Engineer: The target is an aminopeptidase from Clostridia, possibly just one domain of it: MSDVRLDKLADILVNYSAQVKAGDFVYIECSEAALPWMKAVAREAVKAGGHVEYHLTSADVEETLIKYASEEQLKEERFMKKNVLERADVWISAWGGRNTRTLSNIPGDKLKANVQGASSWRKVPIIEKIRARDSHLRAISCRFF

The starting design is a 90-residue minibinder: MYISVRVPIDDDDDYIVIRIYVNENGRVYIEEDFDLNAILYAKDLPKMMKELQDLAEEYAEKVKEADEDELEDLIEELYEAVEEVLEKYR

Predicted structure:
């Protein structure tokens, strides 16, 4: 199921853009629609010596969670995302760029709360400062049609 | 501290975005966001992507050492540097 163009792109993303090195922790994230892309990127990352973890997202599930959750639930720290990105040396993701999410009927306060919770990985509590990594997180985010 | 540049790739609505964040612990996050089809014009795509990443890493170090009043100059410098790389490989 691999596409030669996807194989070449994965090589570029892993070896030239992200420059994955042996021992790097590589987090790969995309929706189900980009699964062939994820497979190619994961293959290249593993071949480069990376330790790969991945996550598939679902816009439908996310919309459901946002629609039915309270603001307090949406503000809650995303435990999995925070932990994986605190460890990760590389984050490679793909997303839909055509405004395909159906969030038009959701109150603005809930959307703001969701952004706060979803971006909690950018904050590090004081207790964790003594264990912070010195290396860069190299994040690559790709749009596809 | 945080800087972000959004640099057009062509006359259409295709852009590359580079964001650089430095958190309270000094950990640096480099985020590159682009449309996959928009970068396929490059004569040597692997080399262009490597140069963009190397550039982002250079400016990440500058951001770590910068005062808040220096960030606007870094944004302008990074924007122009990215434009030069994109044009170099056109």
């Amino acid at each position: 199921m691999s596409d030669v163009r996807l194989d070449k792109l994965a090589d570029i993303l892993v070896n030239y853009s992200a420059q994955v090195k042996a021992g790097d922790f590589v987090y790969i994230e995309c929706s189900e629609a980009a699964l062939p892309w994820m497979k190619a990127v994961a293959r290249e990352a593993v071949k480069a010596g990376g330790h790969v973890e991945y996550h598939l997202t679902s816009a439908d599930v996310e919309e459901t969670l946002i629609k039915y959750a309270s603001e307090e639930q949406l503000k809650e720290e995303r435990f999995m995302k925070k932990n994986v990105l605190e460890r990760a040396d590389v984050w490679i993701s793909a997303w839909g760029g055509r405004n395909t999410r159906t969030l038009s009927n959701i109150p603005g306060d809930k959307l703001k709360a969701n952004v706060q919770g979803a971006s909690s990985w950018r904050k590090v509590p004081i207790i964790e400062k003594i264990r912070a990594r010195d290396s860069h997180l190299r994040a690559i985010s790709c749009r596809f049609f | 501290m945080y800087i972000s540049v959004r640099v057009p790739i062509d006359d259409d609505d295709d852009y590359i975005v580079i964001r650089i964040y430095v958190n309270e612990n000094g950990r640096v996050y480099i985020e590159e966001d682009f449309d996959l089809n928009a970068i396929l014009y490059a004569k040597d795509l692997p080399k262009m992507m490597k140069e963009l990443q190397d550039l982002a890493e250079e400016y990440a170090e500058k951001v770590k050492e910068a005062d808040e009043d220096e960030l606007e100059d870094l944004i302008e410098e990074l924007y122009e540097a990215v434009e030069e790389v994109l044009e170099k490989y056109r």

How does it sit?

Analyst: Its third strand pairs with the target's strand from L137 to R143, while its helices rest against the target's L9, I12, Y16 and S17. All structures and outcomes here are computed, with no experiment to confirm them. Each variant is compared with the parent, the best binder so far.

Engineer: The binder's E31 forms a salt bridge with target R122 and touches A139, while its L45 meets target I12. What's the predicted outcome of E to H at position 31 with L to P at position 45?

Analyst: An improvement, so this becomes the parent. The pose shifts, H31 trades the salt bridge for a hydrogen bond to target S141, and P45 only grazes I12. The new bond may steady the strand pairing, but neither replacement is isolated.

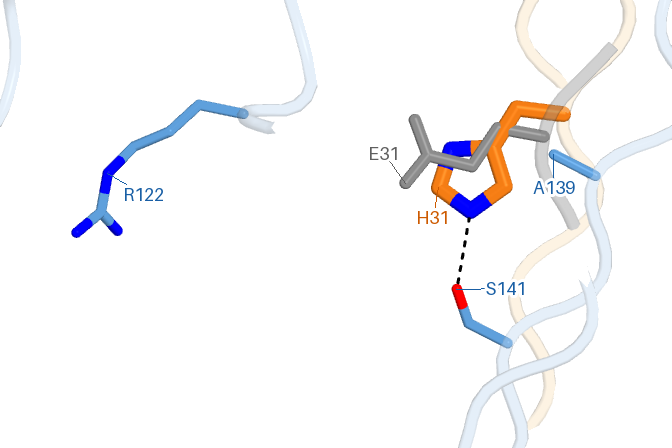
E to H at position 31 near target R122, A139 and S141, with the old side chain gray, the new one orange and target residues blue. Throughout, dashed lines are the polar contacts of just the one model drawn; the text follows the consensus of the predictions, so the two can differ.

Engineer: Binder Y29 lies on target L137 and A139, D35 brushes R143, and Q53 touches S17. If I introduce Y to N at position 29, D to R at 35 and Q to K at 53, does modelled binding go down?

Analyst: Yes, it drops. N29 hydrogen-bonds to the target's L137 backbone, K53 reaches Q19, and R35 sits near R143. Lost hydrophobic packing and like-charge repulsion are both plausible costs.

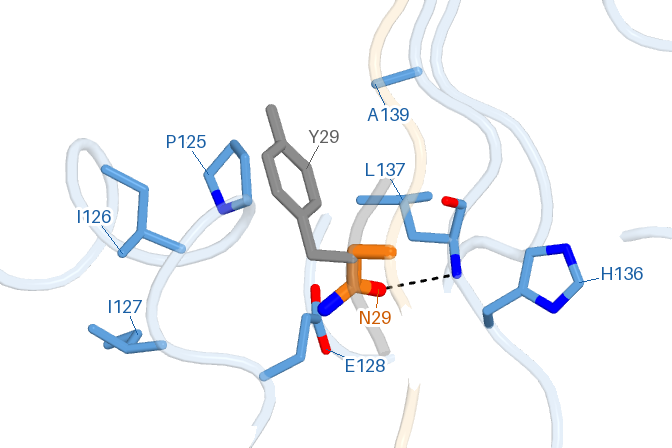
Y to N at position 29, with target I127, L137 and A139.

Engineer: Binder F34 contacts target I140 and pairs with S141 and R143. Does F to E at position 34 make the binder less effective in the prediction?

Analyst: Yes, less effective. The backbone bonds survive, but the I140 contact goes. A carboxylate probably suits this hydrophobic patch poorly.

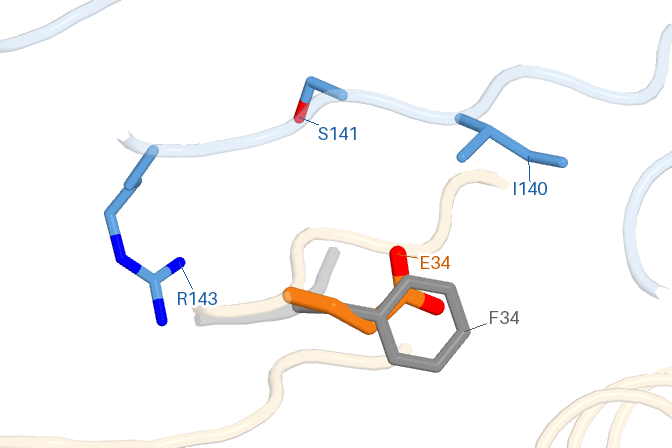
F to E at position 34, with target I140, S141 and R143.

Engineer: Is predicted binding diminished by Y to L at position 29, where the ring covers target L137 and A139?

Analyst: No, it is about the same, and the parent stays. Leucine still meets L137, suggesting that a smaller hydrophobic group suffices.

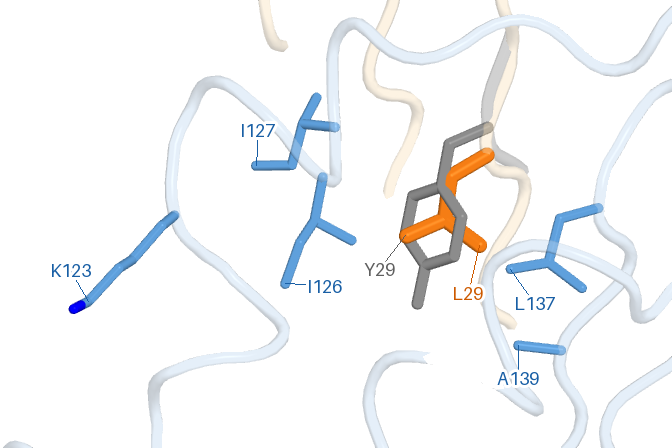
Y to L at position 29, with target I127, L137 and A139.

Engineer: Binder N23 has no steady partner, while L40 and E61 graze target R5 and H136. What's the computed outcome of N to M at position 23, L to F at 40 and E to R at 61?

Analyst: A large reduction, with no reliable pose. Such faint original contacts don't explain it.

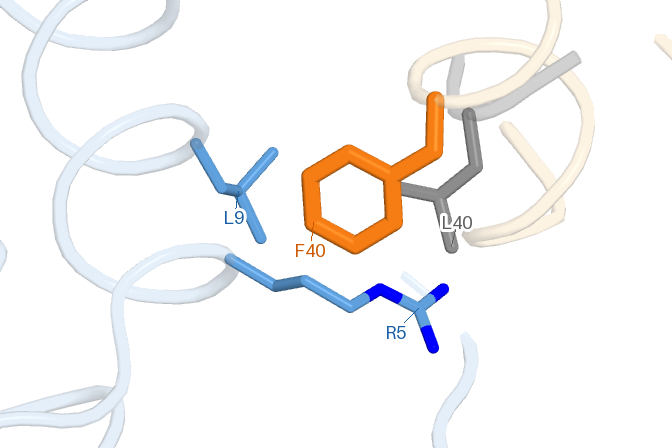
L to F at position 40, with target R5 and L9.

Engineer: Binder M49 rests on target I12 and S17. With M to L at position 49, does predicted binding go down?

Analyst: Yes, steeply, and the complex becomes uncertain. Leucine is also hydrophobic, so its branched shape may be the problem against this helix.

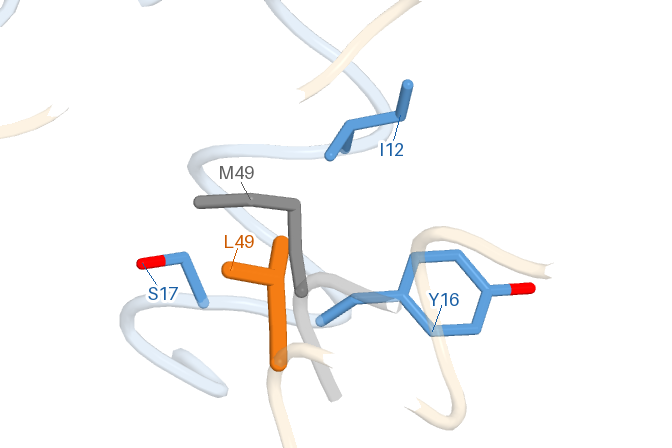
M to L at position 49, with target I12, Y16 and S17.

Engineer: Take V to I at position 28, beside target H136, M to R at 49, on that same helix, and D to S at 54, just touching target Q19. Is the modelled binder less effective?

Analyst: Yes, less effective. I28 keeps valine's contacts, S54 has no steady partner, and R49 touches target I12 and hydrogen-bonds to S17. Packing on target A139 and I140 is lost elsewhere, but no single cause stands out.

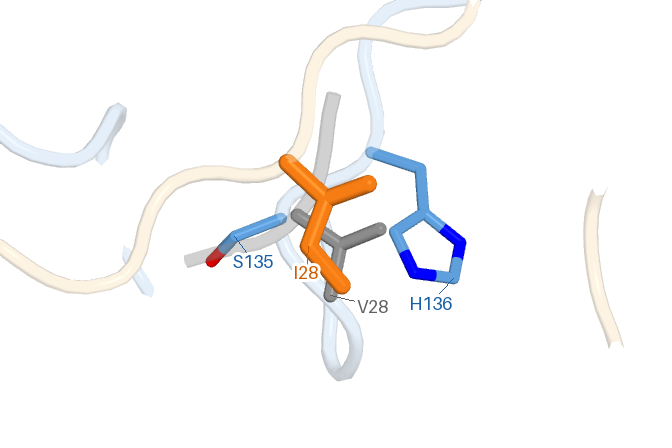
V to I at position 28, with target S135 and H136.

Engineer: Binder I30 makes backbone bonds to target L137 and A139. Is predicted binding diminished by I to T at position 30?

Analyst: No, it is enhanced, giving a new parent. Threonine keeps those bonds, and both packs against and hydrogen-bonds to target H136. It likely helps by adding a hydroxyl while retaining the branching that favors strands.

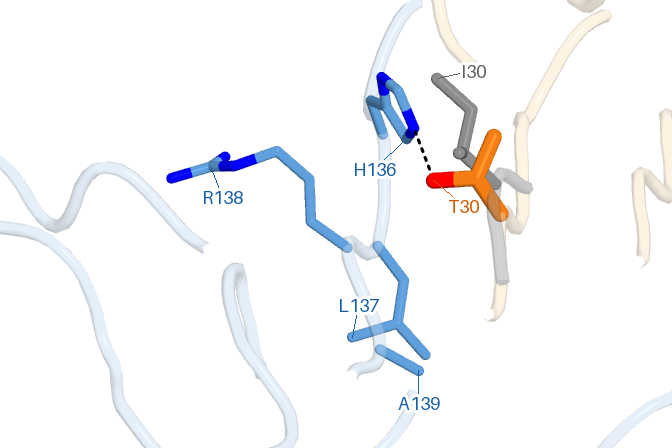
I to T at position 30, with target H136, L137, R138 and A139.

Engineer: Binder I16 only brushes target R143. What's the predicted outcome of I to E at position 16?

Analyst: A large reduction. E16 finds no steady partner, the pose shifts, and hydrogen bonds to target S135 and R143 disappear. Perhaps the isoleucine supports the binder's own fold.

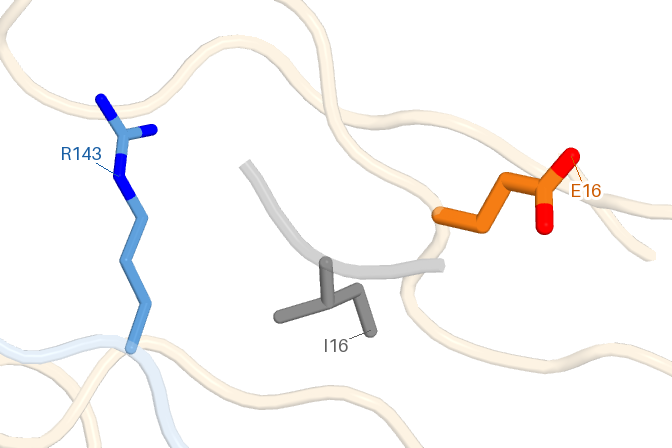
I to E at position 16, with target R143.

Engineer: Binder Y15 contacts target R143, Y29 meets W91, W121, L137 and A139, and P46 touches I12 and Y16. With Y to W at position 15, Y to F at 29 and P to Y at 46, does computed binding go down?

Analyst: No, it holds steady, so the parent stays. W15 and F29 keep the same partners. Y46 adds target K8 and D11, but contacts with I140 and R143 lapse elsewhere, possibly offsetting that.

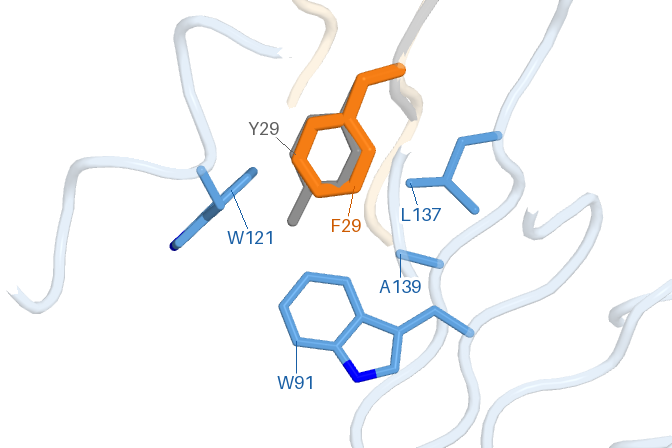
Y to F at position 29, with target W91, W121, L137 and A139.

Engineer: Binder R27 hydrogen-bonds to target L85 and S135, F34 pairs with the target strand, and D35 forms a salt bridge with R143. Do R to L at position 27, F to M at 34 and D to E at 35 make the modelled binder less effective?

Analyst: Yes, far less, with no dependable placement. Leucine cannot make arginine's side-chain hydrogen bonds, though the other replacements may contribute.

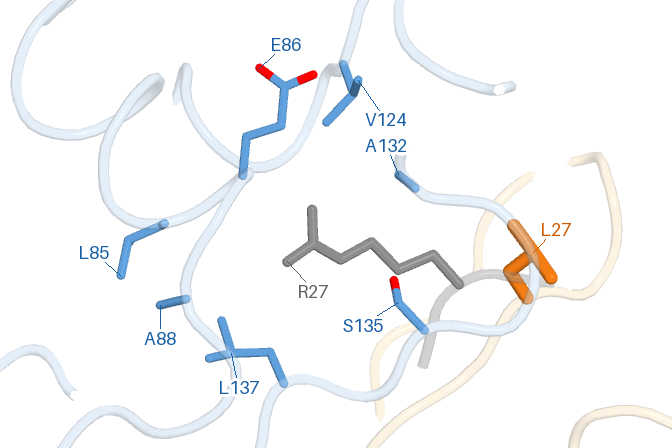
R to L at position 27, laid onto the parent's pose, with target L85, A88 and S135.

Engineer: Binder Y21 skims target R122, Y29 sits in its hydrophobic patch, and E32 touches target I140. Is predicted binding diminished by Y to L at position 21, Y to F at 29 and E to Q at 32?

Analyst: No, it is enhanced, and all three carry forward. L21 reaches target V124 and E128, F29 meets I127 instead of W121, and Q32 keeps I140. Binder N23 also gains a hydrogen bond to the target's I130 backbone. Broader packing probably helps, though the credit can't be divided.

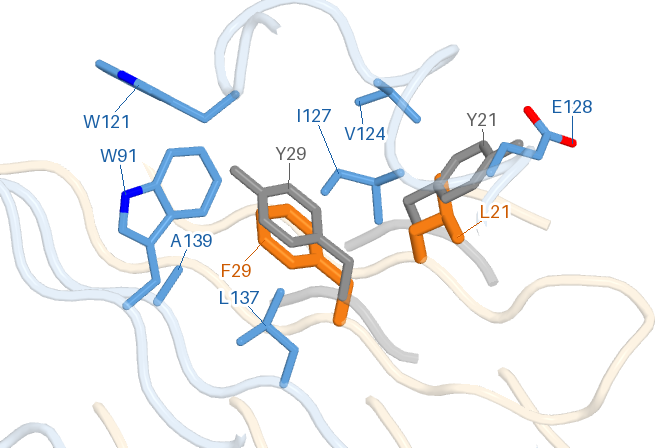
Y to F at position 29 and Y to L at 21, with target W91, V124, I127 and E128.

Engineer: Given those contacts to target I130 and I140, what's the computed outcome of N to E at position 23 with Q to A at 32?

Analyst: A reduction. Both contacts vanish, as does binder L21's packing. Glutamate lacks asparagine's hydrogen-bond donor, and alanine is probably too short.

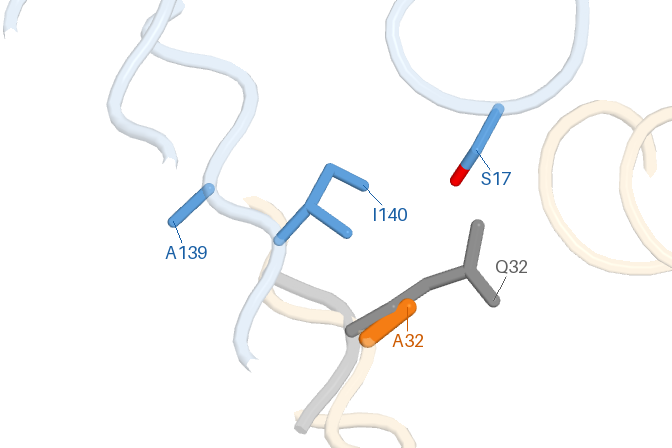
Q to A at position 32, with target S17, A139 and I140.

Engineer: Binder G26 grazes target D134 and S135, while H31 touches A139 and I140 and bonds to S141. With G to H at position 26 and H to I at 31, does predicted binding go down?

Analyst: Yes, sharply, and no trustworthy pose emerges. Isoleucine cannot supply that side-chain bond, and replacing glycine may strain the backbone.

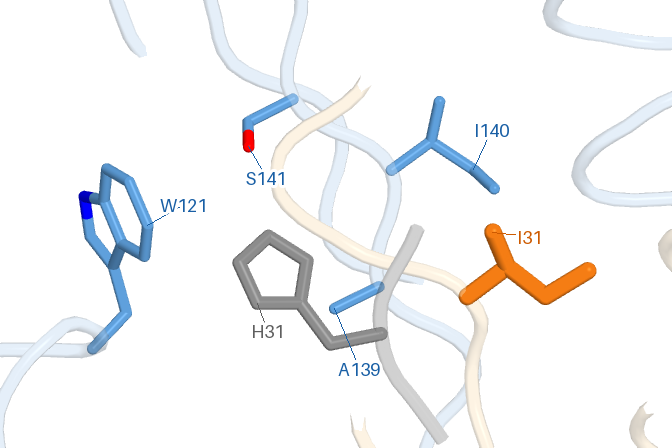
H to I at position 31, laid onto the parent's pose, with target A139, I140 and S141.

Engineer: Binder F29 contacts target W91, I127, L137 and A139, and P46 touches I12 and Y16. Do F to Y at position 29 and P to V at 46 make the modelled binder less effective?

Analyst: Yes, less effective. Y29 exchanges target W91 and I127 for P125, and V46 loses I12. Either loss could matter.

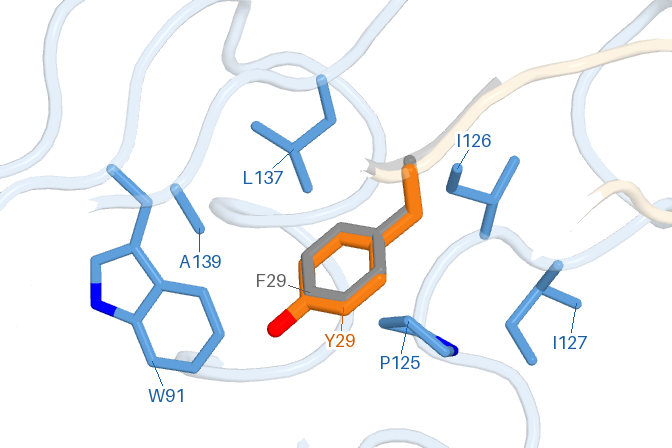
F to Y at position 29, with target W91, P125, I127 and L137.

Engineer: Binder T30 bonds to target H136, and D35 to R143. Is predicted binding diminished by T to S at position 30 with D to F at 35?

Analyst: Yes, diminished. S30 keeps threonine's contacts. F35 lies against target R143 without a salt bridge, and two backbone bonds to R143 go. That may cost something, as may serine's weaker strand preference.

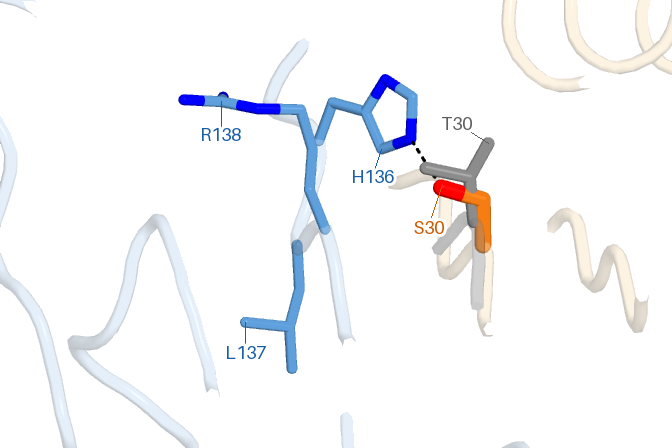
T to S at position 30, with target H136, L137 and R138.

Engineer: Binder F34 now touches target L13, I140 and C142, and D35 has its salt bridge. What's the predicted outcome of F to V at position 34 with D to Y at 35?

Analyst: No meaningful shift, so the parent stays. V34 keeps only the backbone bonds, while Y35 lies on target R143 and F145, perhaps compensating. Neither the original ring nor the salt bridge appears indispensable.

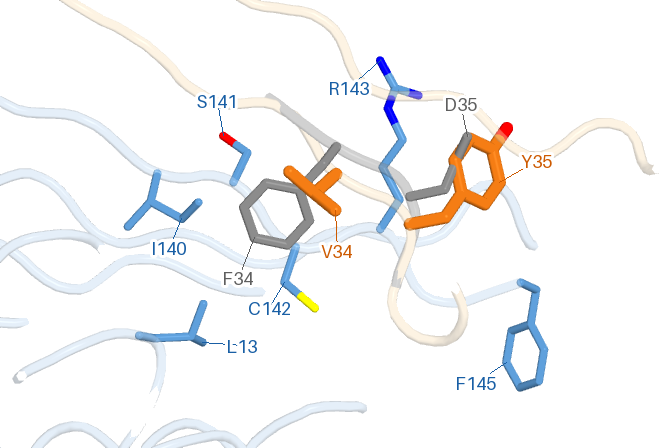
F to V at position 34 and D to Y at 35, with target L13, I140, R143 and F145.

Engineer: Which design is best overall?

Analyst: The one carrying L21, F29, T30, H31, Q32 and P45, predicted to bind far better than the start: MYISVRVPIDDDDDYIVIRILVNENGRVFTHQDFDLNAILYAKDPPKMMKELQDLAEEYAEKVKEADEDELEDLIEELYEAVEEVLEKYR

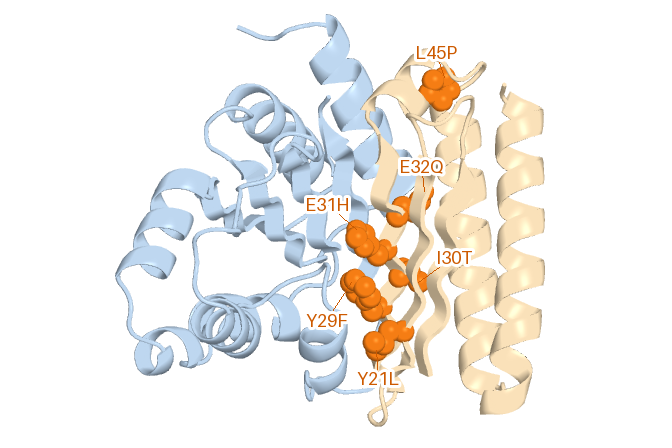
The final complex, with the target pale blue, the binder pale orange and side chains that differ from the start as orange spheres.

Engineer: What does this target want from a binder?

Analyst: The predictions favor a strand, binder positions 28 to 36, paired with target S135 to R143. Along it they favor a hydrophobic group at 29, threonine at 30 for target H136, and an uncharged hydrophobic residue at 34. With less certainty, since these changed in groups, they favor hydrogen-bond donors at 23, 27 and 31, leucine at 21, and enough length at 32 to reach target I140. Away from that strand, they favor keeping binder I16 and having M49 against target I12. They disfavor glutamate at 16 or 34, leucine at 49, and possibly a positive charge at 35 beside target R143.